The target is a (2Fe-2S)-binding protein from a Bacteroidota bacterium.

Target sequence: MFFKTEVRWYRIYASAEEARARIPLNKAEAITVGGKKICIAHTSEGLFAIQDKCPHNGFSLSQGVCTEDNAIVCPLHRYRFDLRTGRAKSGLGDAGRVYPVESRDDGVYLGMEYTKFSLF

Starting nanobody, numbered sequentially along the chain: DVQLVESGGGLVQAGGSLRLSCAASGFTFSDYAMYWGRQAPGKGREWVSGISASGGKTAYASSVKGRFTISRDNAKNTLYLQMNNLKPEDTALYYCVKSSGPDGTGVLTEDLKLYWGQGTQVTVSS

Predicted starting complex, target first:
């Protein structure tokens, strides 16, 4: 009861059309949301968000490319991370944190979970 | 880098007292509301107490009200919890928590570890 969680939605693009114009198919870009550097990936299945820091080596995932199986490829060691779950495609290992992305009538939104202490 | 270091825990008999301290560094302590939380074995995390940045407002969980007193010394960057009339139900790992903003606006759930210390164990025997 004292600790409450909520999802806060940030408008990251004015429209899905703008996002697709900025991010070519199978590419990604890094943006800052909620103080975090986030990789926004554009695949044939839509827009996806994962932490930009590769869980394996710390390189920017947004410098990589997406694959047909809806993963982002880290450019250094070619590790692939599933864009829906963040898990490495090759097996058990460190996962990347993923964030929900919603395309709405008035923009593209990214959700981040917050924990709030209700004191006052 | 934010650091929060708790101390003052230990083993104490029911009815006894302990004073917990939390030494803060890496941020302007006086700008932030601060909290004490605890986690008992087999239970989720529980809020215990909170204090405003100035120290002028305090709040307590109903289970500890009247027995515990939160305070801060902004000149020493230290948060305190005076625990009196301790009960076995108070047995837990106690940790201090820094608010993400000056008025306790919340923190990213993924970053909770960065906003709390490692904790100090309090064990109350009957």
């Amino acid at each position: 009861m004292f600790f409450k969680t909520e999802v806060r939605w940030y408008r990251i693009y004015a429209s899905a059309e703008e996002a697709r114009a900025r991010i070519p198919l199978n590419k990604a870009e890094a943006i800052t949301v909620g103080g975090k550097k986030i990789c926004i990936a554009h695949t044939s299945e839509g827009l996806f968000a994962i932490q930009d820091k590769c869980p394996h080596n710390g390189f920017s995932l947004s410098q990589g490319v997406c694959t047909e199986d809806n993963a982002i490829v880290c450019p250094l060691h070619r590790y692939r991370f599933d864009l829906r779950t963040g898990r490495a495609k090759s097996g058990l290992g460190d996962a990347g944190r993923v964030y929900p992305v919603e395309s709405r009538d008035d923009g593209v939104y990214l959700g981040m979970e917050y924990t709030k202490f209700s004191l006052f | 880098d934010v650091q929060l270091v708790e101390s003052g825990g230990g083993l104490v008999q029911a009815g006894g007292s302990l004073r917990l301290s939390c030494a803060a560094s890496g941020f302007t302590f006086s700008d932030y509301a601060m909290y004490w939380g605890r986690q008992a074995p087999g239970k989720g995390r529980e809020w215990v107490s909170g204090i405003s940045a100035s120290g002028g407002k305090t709040a307590y969980a109903s289970s500890v009200k009247g027995r515990f007193t939160i305070s801060r010394d902004n000149a020493k960057n230290t948060l305190y919890l005076q625990m009196n009339n301790l009960k076995p139900e108070d047995t837990a790992l106690y940790y201090c928590v820094k608010s993400s903003g000056p008025d306790g606006t919340g923190v990213l759930t993924e970053d909770l570890k960065l906003y709390w210390g490692q904790g100090t164990q309090v064990t109350v025997s009957s």

All structures and effects on binding described here come from computational prediction, and none is measured in the laboratory.

The first variant, Leu108Phe + Thr109Trp in the binder's CDR3, is predicted to weaken binding greatly. In the starting design, which serves as the baseline, Leu108 rests against target Lys36, Met112 and Tyr114. Thr109 pairs its backbone with that of target Glu113 and makes further hydrogen bonds to Glu113 and Thr115. The variant has no reliable placement on the target. Two aromatic rings may be too bulky so close to the target strand, although their effects cannot be separated.

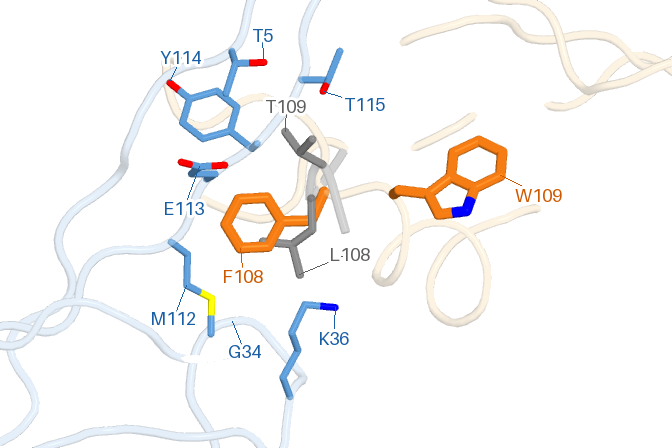
Leu108Phe + Thr109Trp near target Lys36, Met112, Glu113, Tyr114 and Thr115, with old side chains in gray, new ones in orange and target residues in blue. Dashes in these pictures mark polar contacts in a single prediction; a bond that most other predictions lack is treated as absent in the text.

With Val107Asn, also in CDR3, predicted affinity falls sharply. Val107 forms a main-chain hydrogen bond with target Thr115, whereas the variant finds no well-defined binding mode. Asparagine could in principle make the same bond, so the cause may be indirect: β-branched valine favors an extended backbone, and asparagine does so much less.

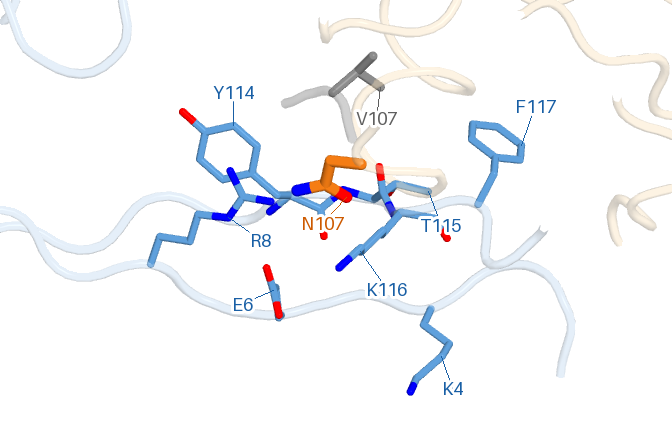
Val107Asn superposed on the baseline pose, near target Tyr114, Thr115 and Lys116.

Leu108Pro is predicted to be strongly deleterious. The binder's leucine lies against target Lys36, Met112 and Tyr114, and with proline the complex cannot be modelled with any certainty. Proline offers less hydrophobic reach and restricts the backbone, which probably disturbs the hydrogen bonds made by its neighbors on either side.

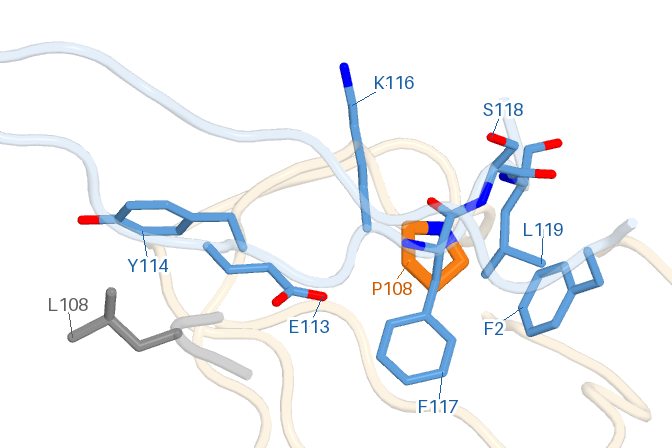
Leu108Pro overlaid on the baseline pose, with target Glu113, Tyr114, Lys116 and Phe117 among the residues shown.

Gly101Phe, in CDR3, is predicted to strengthen binding and becomes the new baseline. The glycine has no persistent contact with the target, but the phenylalanine packs against target Lys116 and Phe117. Binder Tyr35 also gains a contact with target Phe2. The benefit plausibly comes from covering additional nonpolar surface, since a phenyl ring suits both another aromatic ring and the aliphatic stem of a lysine.

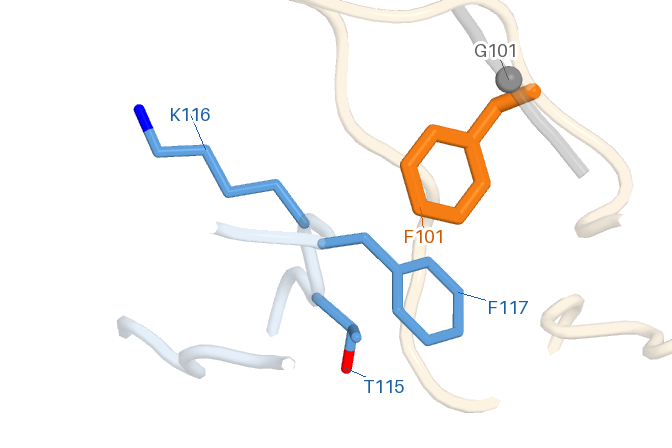
Gly101Phe beside target Thr115, Lys116 and Phe117, with the previous binder superposed on the new pose.

When Gly50Arg + Leu114Phe is introduced, computed binding goes down steeply. In the baseline, Gly50 of CDR2 only grazes target Phe2 and Leu119, and Leu114 of CDR3 has no lasting target contact. No dependable complex emerges for the variant. A long, charged arginine may sit poorly beside these hydrophobic residues, but the loss cannot be assigned to either mutation alone.

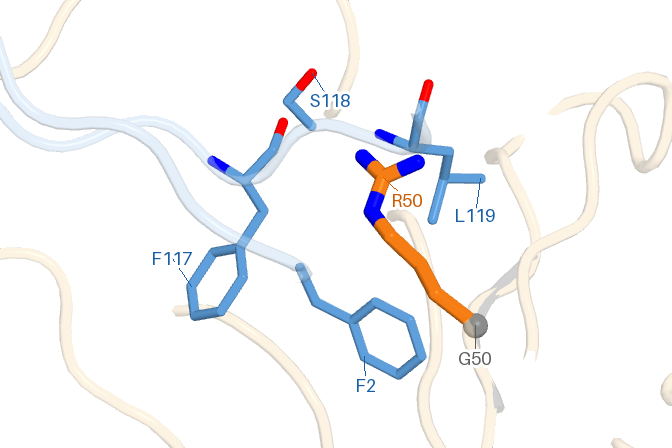
Gly50Arg placed on the baseline pose, near target Phe2, Phe117, Ser118 and Leu119.

The CDR3 charge reversal Glu110Lys gives a much lower predicted affinity. Glu110 sits among target Lys36, Arg97 and Tyr99, forming a salt bridge with the arginine and a hydrogen bond with the tyrosine. The lysine variant has no clear bound orientation. The likely reason is electrostatic, as a positive side chain now faces a basic patch that the carboxylate complements.

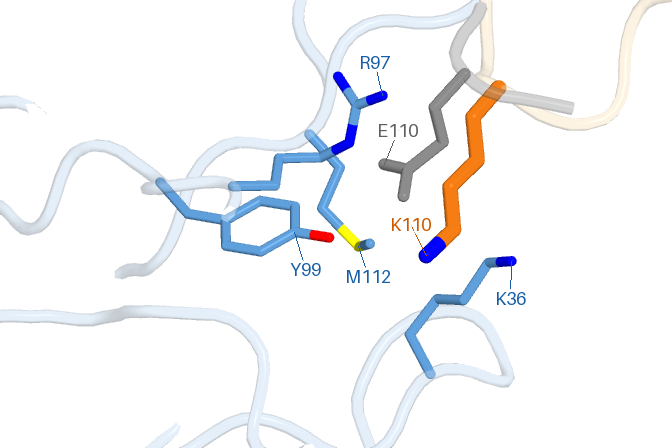
Glu110Lys superposed on the baseline pose, facing target Lys36, Arg97, Tyr99 and Met112.

Tyr35Ile, in CDR1, is predicted to weaken binding severely. The tyrosine contacts target Phe2 and Phe117, while the position of the isoleucine variant on the target is unresolved. Hydrophobicity alone is evidently not enough here. The β-branched shape of isoleucine may fit badly, though the contacts do not establish this.

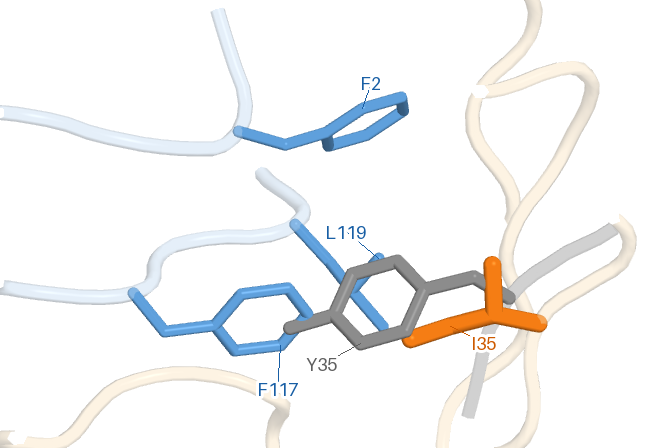
Tyr35Ile with target Phe2, Phe117 and Leu119.

With Ser99Ile + Gly106Glu in CDR3, predicted affinity rises, and both mutations join Gly101Phe in the baseline. Binder residue 99 contacts target Phe117 before and after, now through a larger, nonpolar side chain. Gly106 only brushes target Thr115 and Lys116, whereas Glu106 forms a salt bridge with target Arg8 and lies against Lys116. Both changes suit their surroundings, so the gain could come from packing, charge pairing or both.

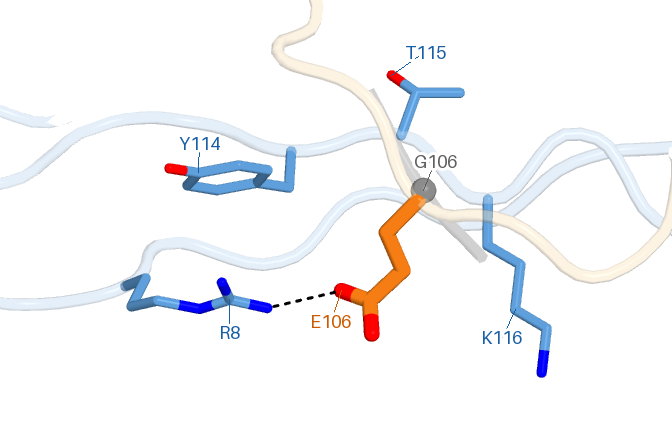
Gly106Glu with target Arg8, Tyr114, Thr115 and Lys116.

Ser52Thr + Asp103Lys is predicted to be deleterious. In CDR2, a marginal contact between Ser52 and target Leu119 gives way to packing of Thr52 against target Phe120, and elsewhere binder Thr109 gains a hydrogen bond to target Glu113. Residue 103 of CDR3 makes no consistent contact in either form. These changes do not account for the loss.

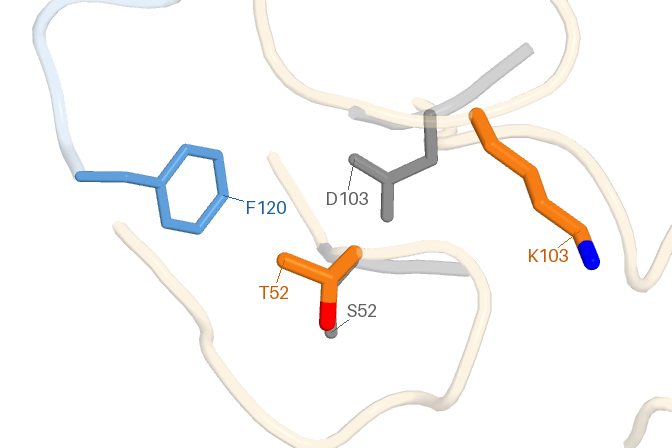
Ser52Thr + Asp103Lys and target Phe120, with the previous binder overlaid on the new pose.

Ser52Thr alone leaves predicted affinity essentially unchanged and is not retained. The threonine packs against target Leu119, which the serine scarcely reaches, while binder Glu106 loses its contact with target Lys116. This points to Asp103Lys, alone or in combination, as the source of the preceding loss, perhaps because it makes CDR3 more positive near basic target residues.

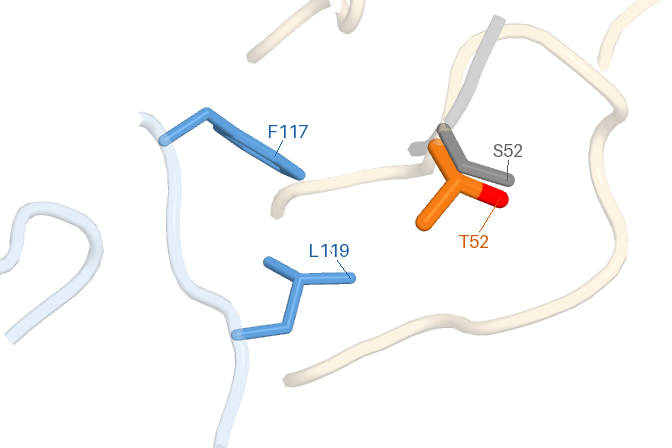
Ser52Thr beside target Phe117 and Leu119.

For Tyr35Asn, computed binding goes up, and the mutation is carried forward. The tyrosine's contacts with target Phe2 and Phe117 are replaced by one between Asn35 and target Met1. Binder Trp47 and Val97 also gain contacts with Met1, and binder Phe101 with target Phe117. In exchange, binder Ala59 loses target Phe2, and binder Thr109 loses its hydrogen bond to the backbone of target Thr115. A smaller residue appears to make room for the target's N-terminal methionine. Isoleucine is also smaller than tyrosine, however, so shape or polarity probably matters too.

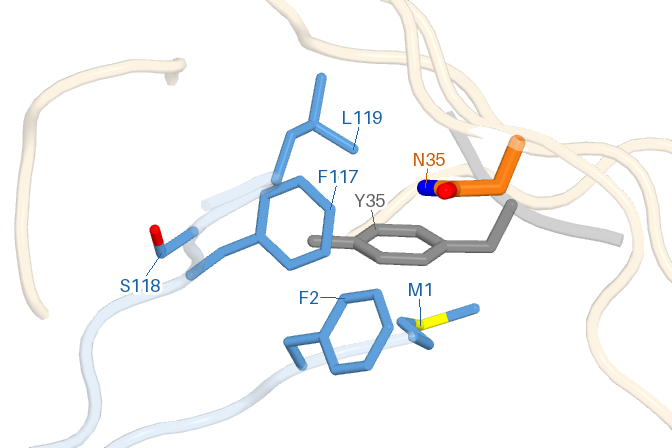
Tyr35Asn with target Met1, Phe2, Phe117 and Leu119.

Val107Lys + Thr109Tyr has a far lower predicted affinity than this baseline. Both binder positions keep their main-chain pairing, with target Thr115 and Glu113 respectively. Tyr109 packs against these two target residues but lacks the threonine's additional hydrogen bonds to them. Backbone pairing thus seems insufficient on its own. The missing bonds may explain the result, although the new positive charge at 107 could also contribute.

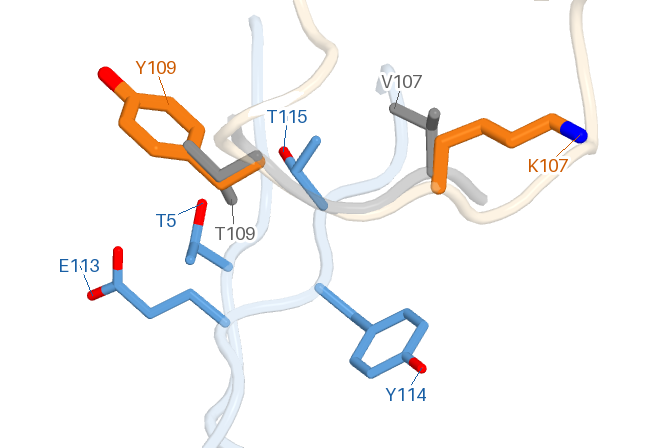
Val107Lys + Thr109Tyr along target Glu113, Tyr114 and Thr115, with target Thr5 also drawn.

Leu108Trp is predicted to weaken binding. Like leucine, the tryptophan touches target Met112 and Tyr114. It gives up target Lys36, reaches Arg8, Tyr10, Gly34 and Glu113, and hydrogen bonds to the Gly34 backbone. Binder Thr109 gains a hydrogen bond to target Glu113, and binder Glu110 a salt bridge with target Lys36. However, binder Asn35, Trp47 and Val97 all lose target Met1, which suggests that the large ring buys its local contacts at a greater cost elsewhere.

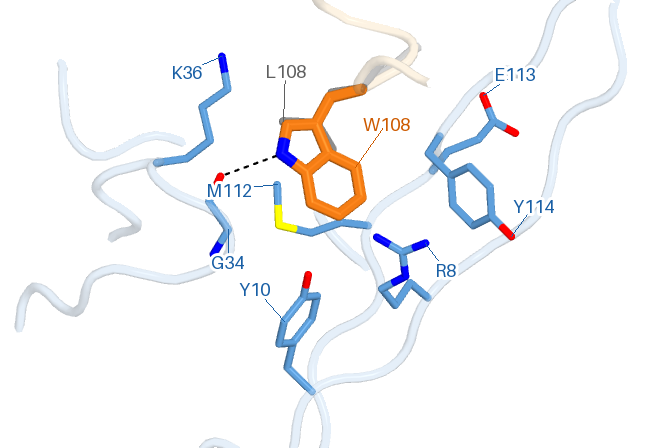
Leu108Trp among target Arg8, Tyr10, Gly34, Lys36, Met112, Glu113 and Tyr114.

With Gly50Arg as a single mutation, predicted affinity falls. The binder's glycine makes only glancing contact with target Leu119, whereas the arginine lies against target Phe117 and Leu119. It finds no salt-bridge partner, so the cost of holding a charge among nonpolar groups may outweigh the added packing. The loss is milder than for Gly50Arg + Leu114Phe, but the baselines differ.

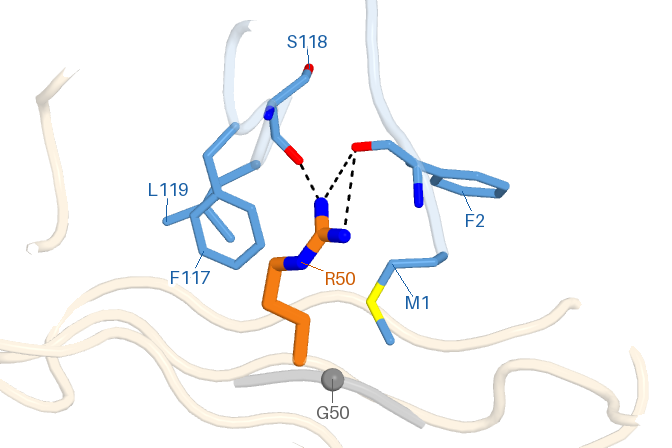
Gly50Arg near target Met1, Phe2, Phe117 and Leu119.

Asn35Asp is predicted to be deleterious. The binder's asparagine touches target Met1, while the aspartate keeps no stable contact with the target. Because the two side chains are nearly identical in size and shape, charge is the likely cause: a carboxylate is harder than an amide to strip of water in these hydrophobic surroundings.

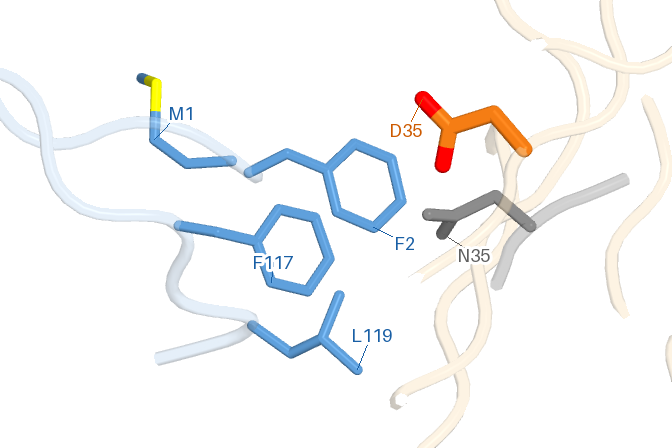
Asn35Asp with target Met1, Phe2, Phe117 and Leu119.

After the CDR3 mutation Leu112Thr, computed binding goes down markedly. Binder Leu112 packs against target Phe3 in the baseline, and the variant yields no trustworthy arrangement of the two proteins. The shorter, more polar threonine probably covers the aromatic ring poorly, and it may also alter the conformation of the loop.

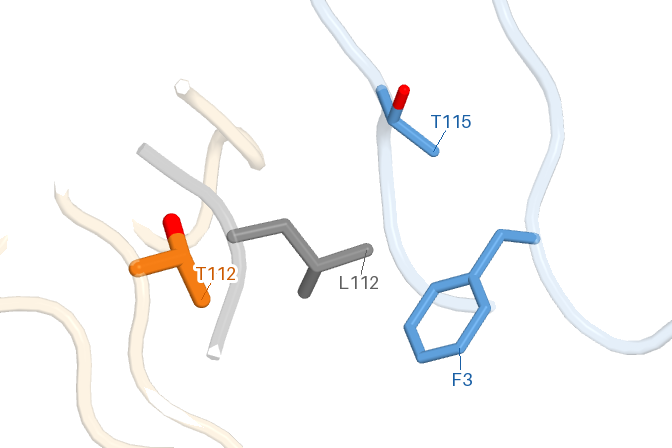
Leu112Thr beside target Phe3 and Thr115.

Thr109Pro is predicted to weaken binding greatly. The proline still touches target Glu113, but all of the threonine's hydrogen bonds to target Glu113 and Thr115 disappear. Binder Phe101 also loses target Thr115, and binder Glu110 no longer packs against target Tyr99. Proline has neither a backbone NH nor a hydroxyl. Together with the tryptophan and tyrosine variants, this suggests that the position calls for a small residue able to hydrogen bond through both backbone and side chain.

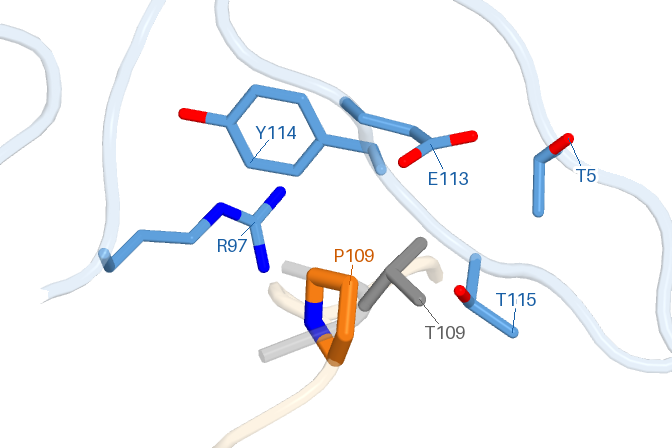
Thr109Pro with target Thr5, Arg97, Glu113, Tyr114 and Thr115.

Val97Met, at the base of the binder's CDR3, is predicted to be neutral, and the baseline keeps valine. Both side chains pack against target Met1. The longer methionine finds no additional partner, which is consistent with either hydrophobic residue serving about equally well.

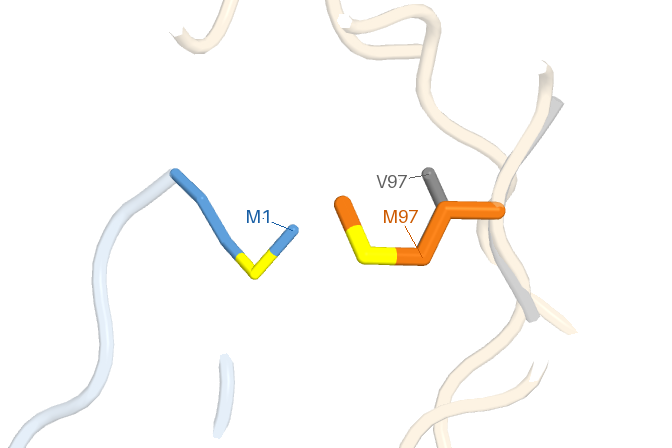
Val97Met beside target Met1.

The best design overall carries Tyr35Asn + Ser99Ile + Gly101Phe + Gly106Glu. Its predicted affinity is much higher than that of the starting nanobody, and its modelled interface is well defined.

Final sequence: DVQLVESGGGLVQAGGSLRLSCAASGFTFSDYAMNWGRQAPGKGREWVSGISASGGKTAYASSVKGRFTISRDNAKNTLYLQMNNLKPEDTALYYCVKISFPDGTEVLTEDLKLYWGQGTQVTVSS

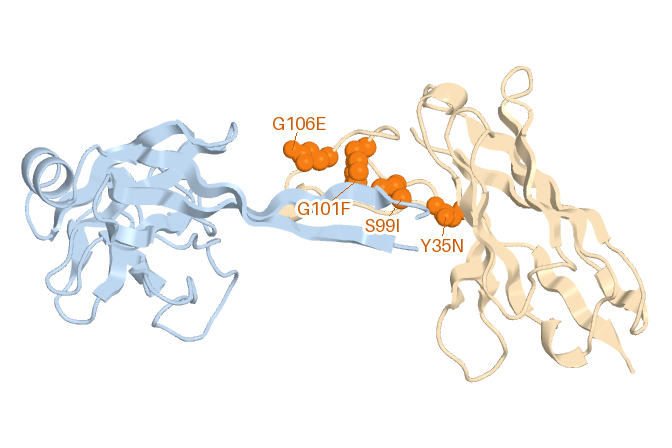
The whole final complex, with the target in pale blue, the binder in pale orange and side chains that differ from the start as orange spheres.

Against this target, the predictions favor a CDR3 that pairs with the strand running through target Glu113 and Thr115. On the binder, that means a strand-forming valine at 107, a medium-sized hydrophobic leucine at 108 and a hydrogen-bonding threonine at 109. Acidic side chains flank this segment and meet the target's basic residues: binder Glu106 pairs with target Arg8, Glu110 with target Arg97, and Asp111 with target Lys36.

The predictions also favor nonpolar cover for target Met1, Phe2, Phe3 and Phe117. Binder Phe101 and Leu112 have the clearest individual support, with Trp47, Val97, Ile99 and Leu114 adding to the packing. At binder position 35, a small, uncharged asparagine does best among the residues tried, apparently by accommodating target Met1.

The changes predicted to weaken binding, and so best avoided, are proline or bulky aromatics at binder positions 108 and 109, asparagine at 107, lysine at 110, threonine at 112, arginine at 50, and isoleucine or aspartate at 35. Lysine at 103 or 107 is also suspect, although, like the aromatics at 109 and phenylalanine at 108, it appears only in paired mutations. Extra contacts seem to help when they match the local chemistry and leave the strand pairing and the packing around target Met1 intact.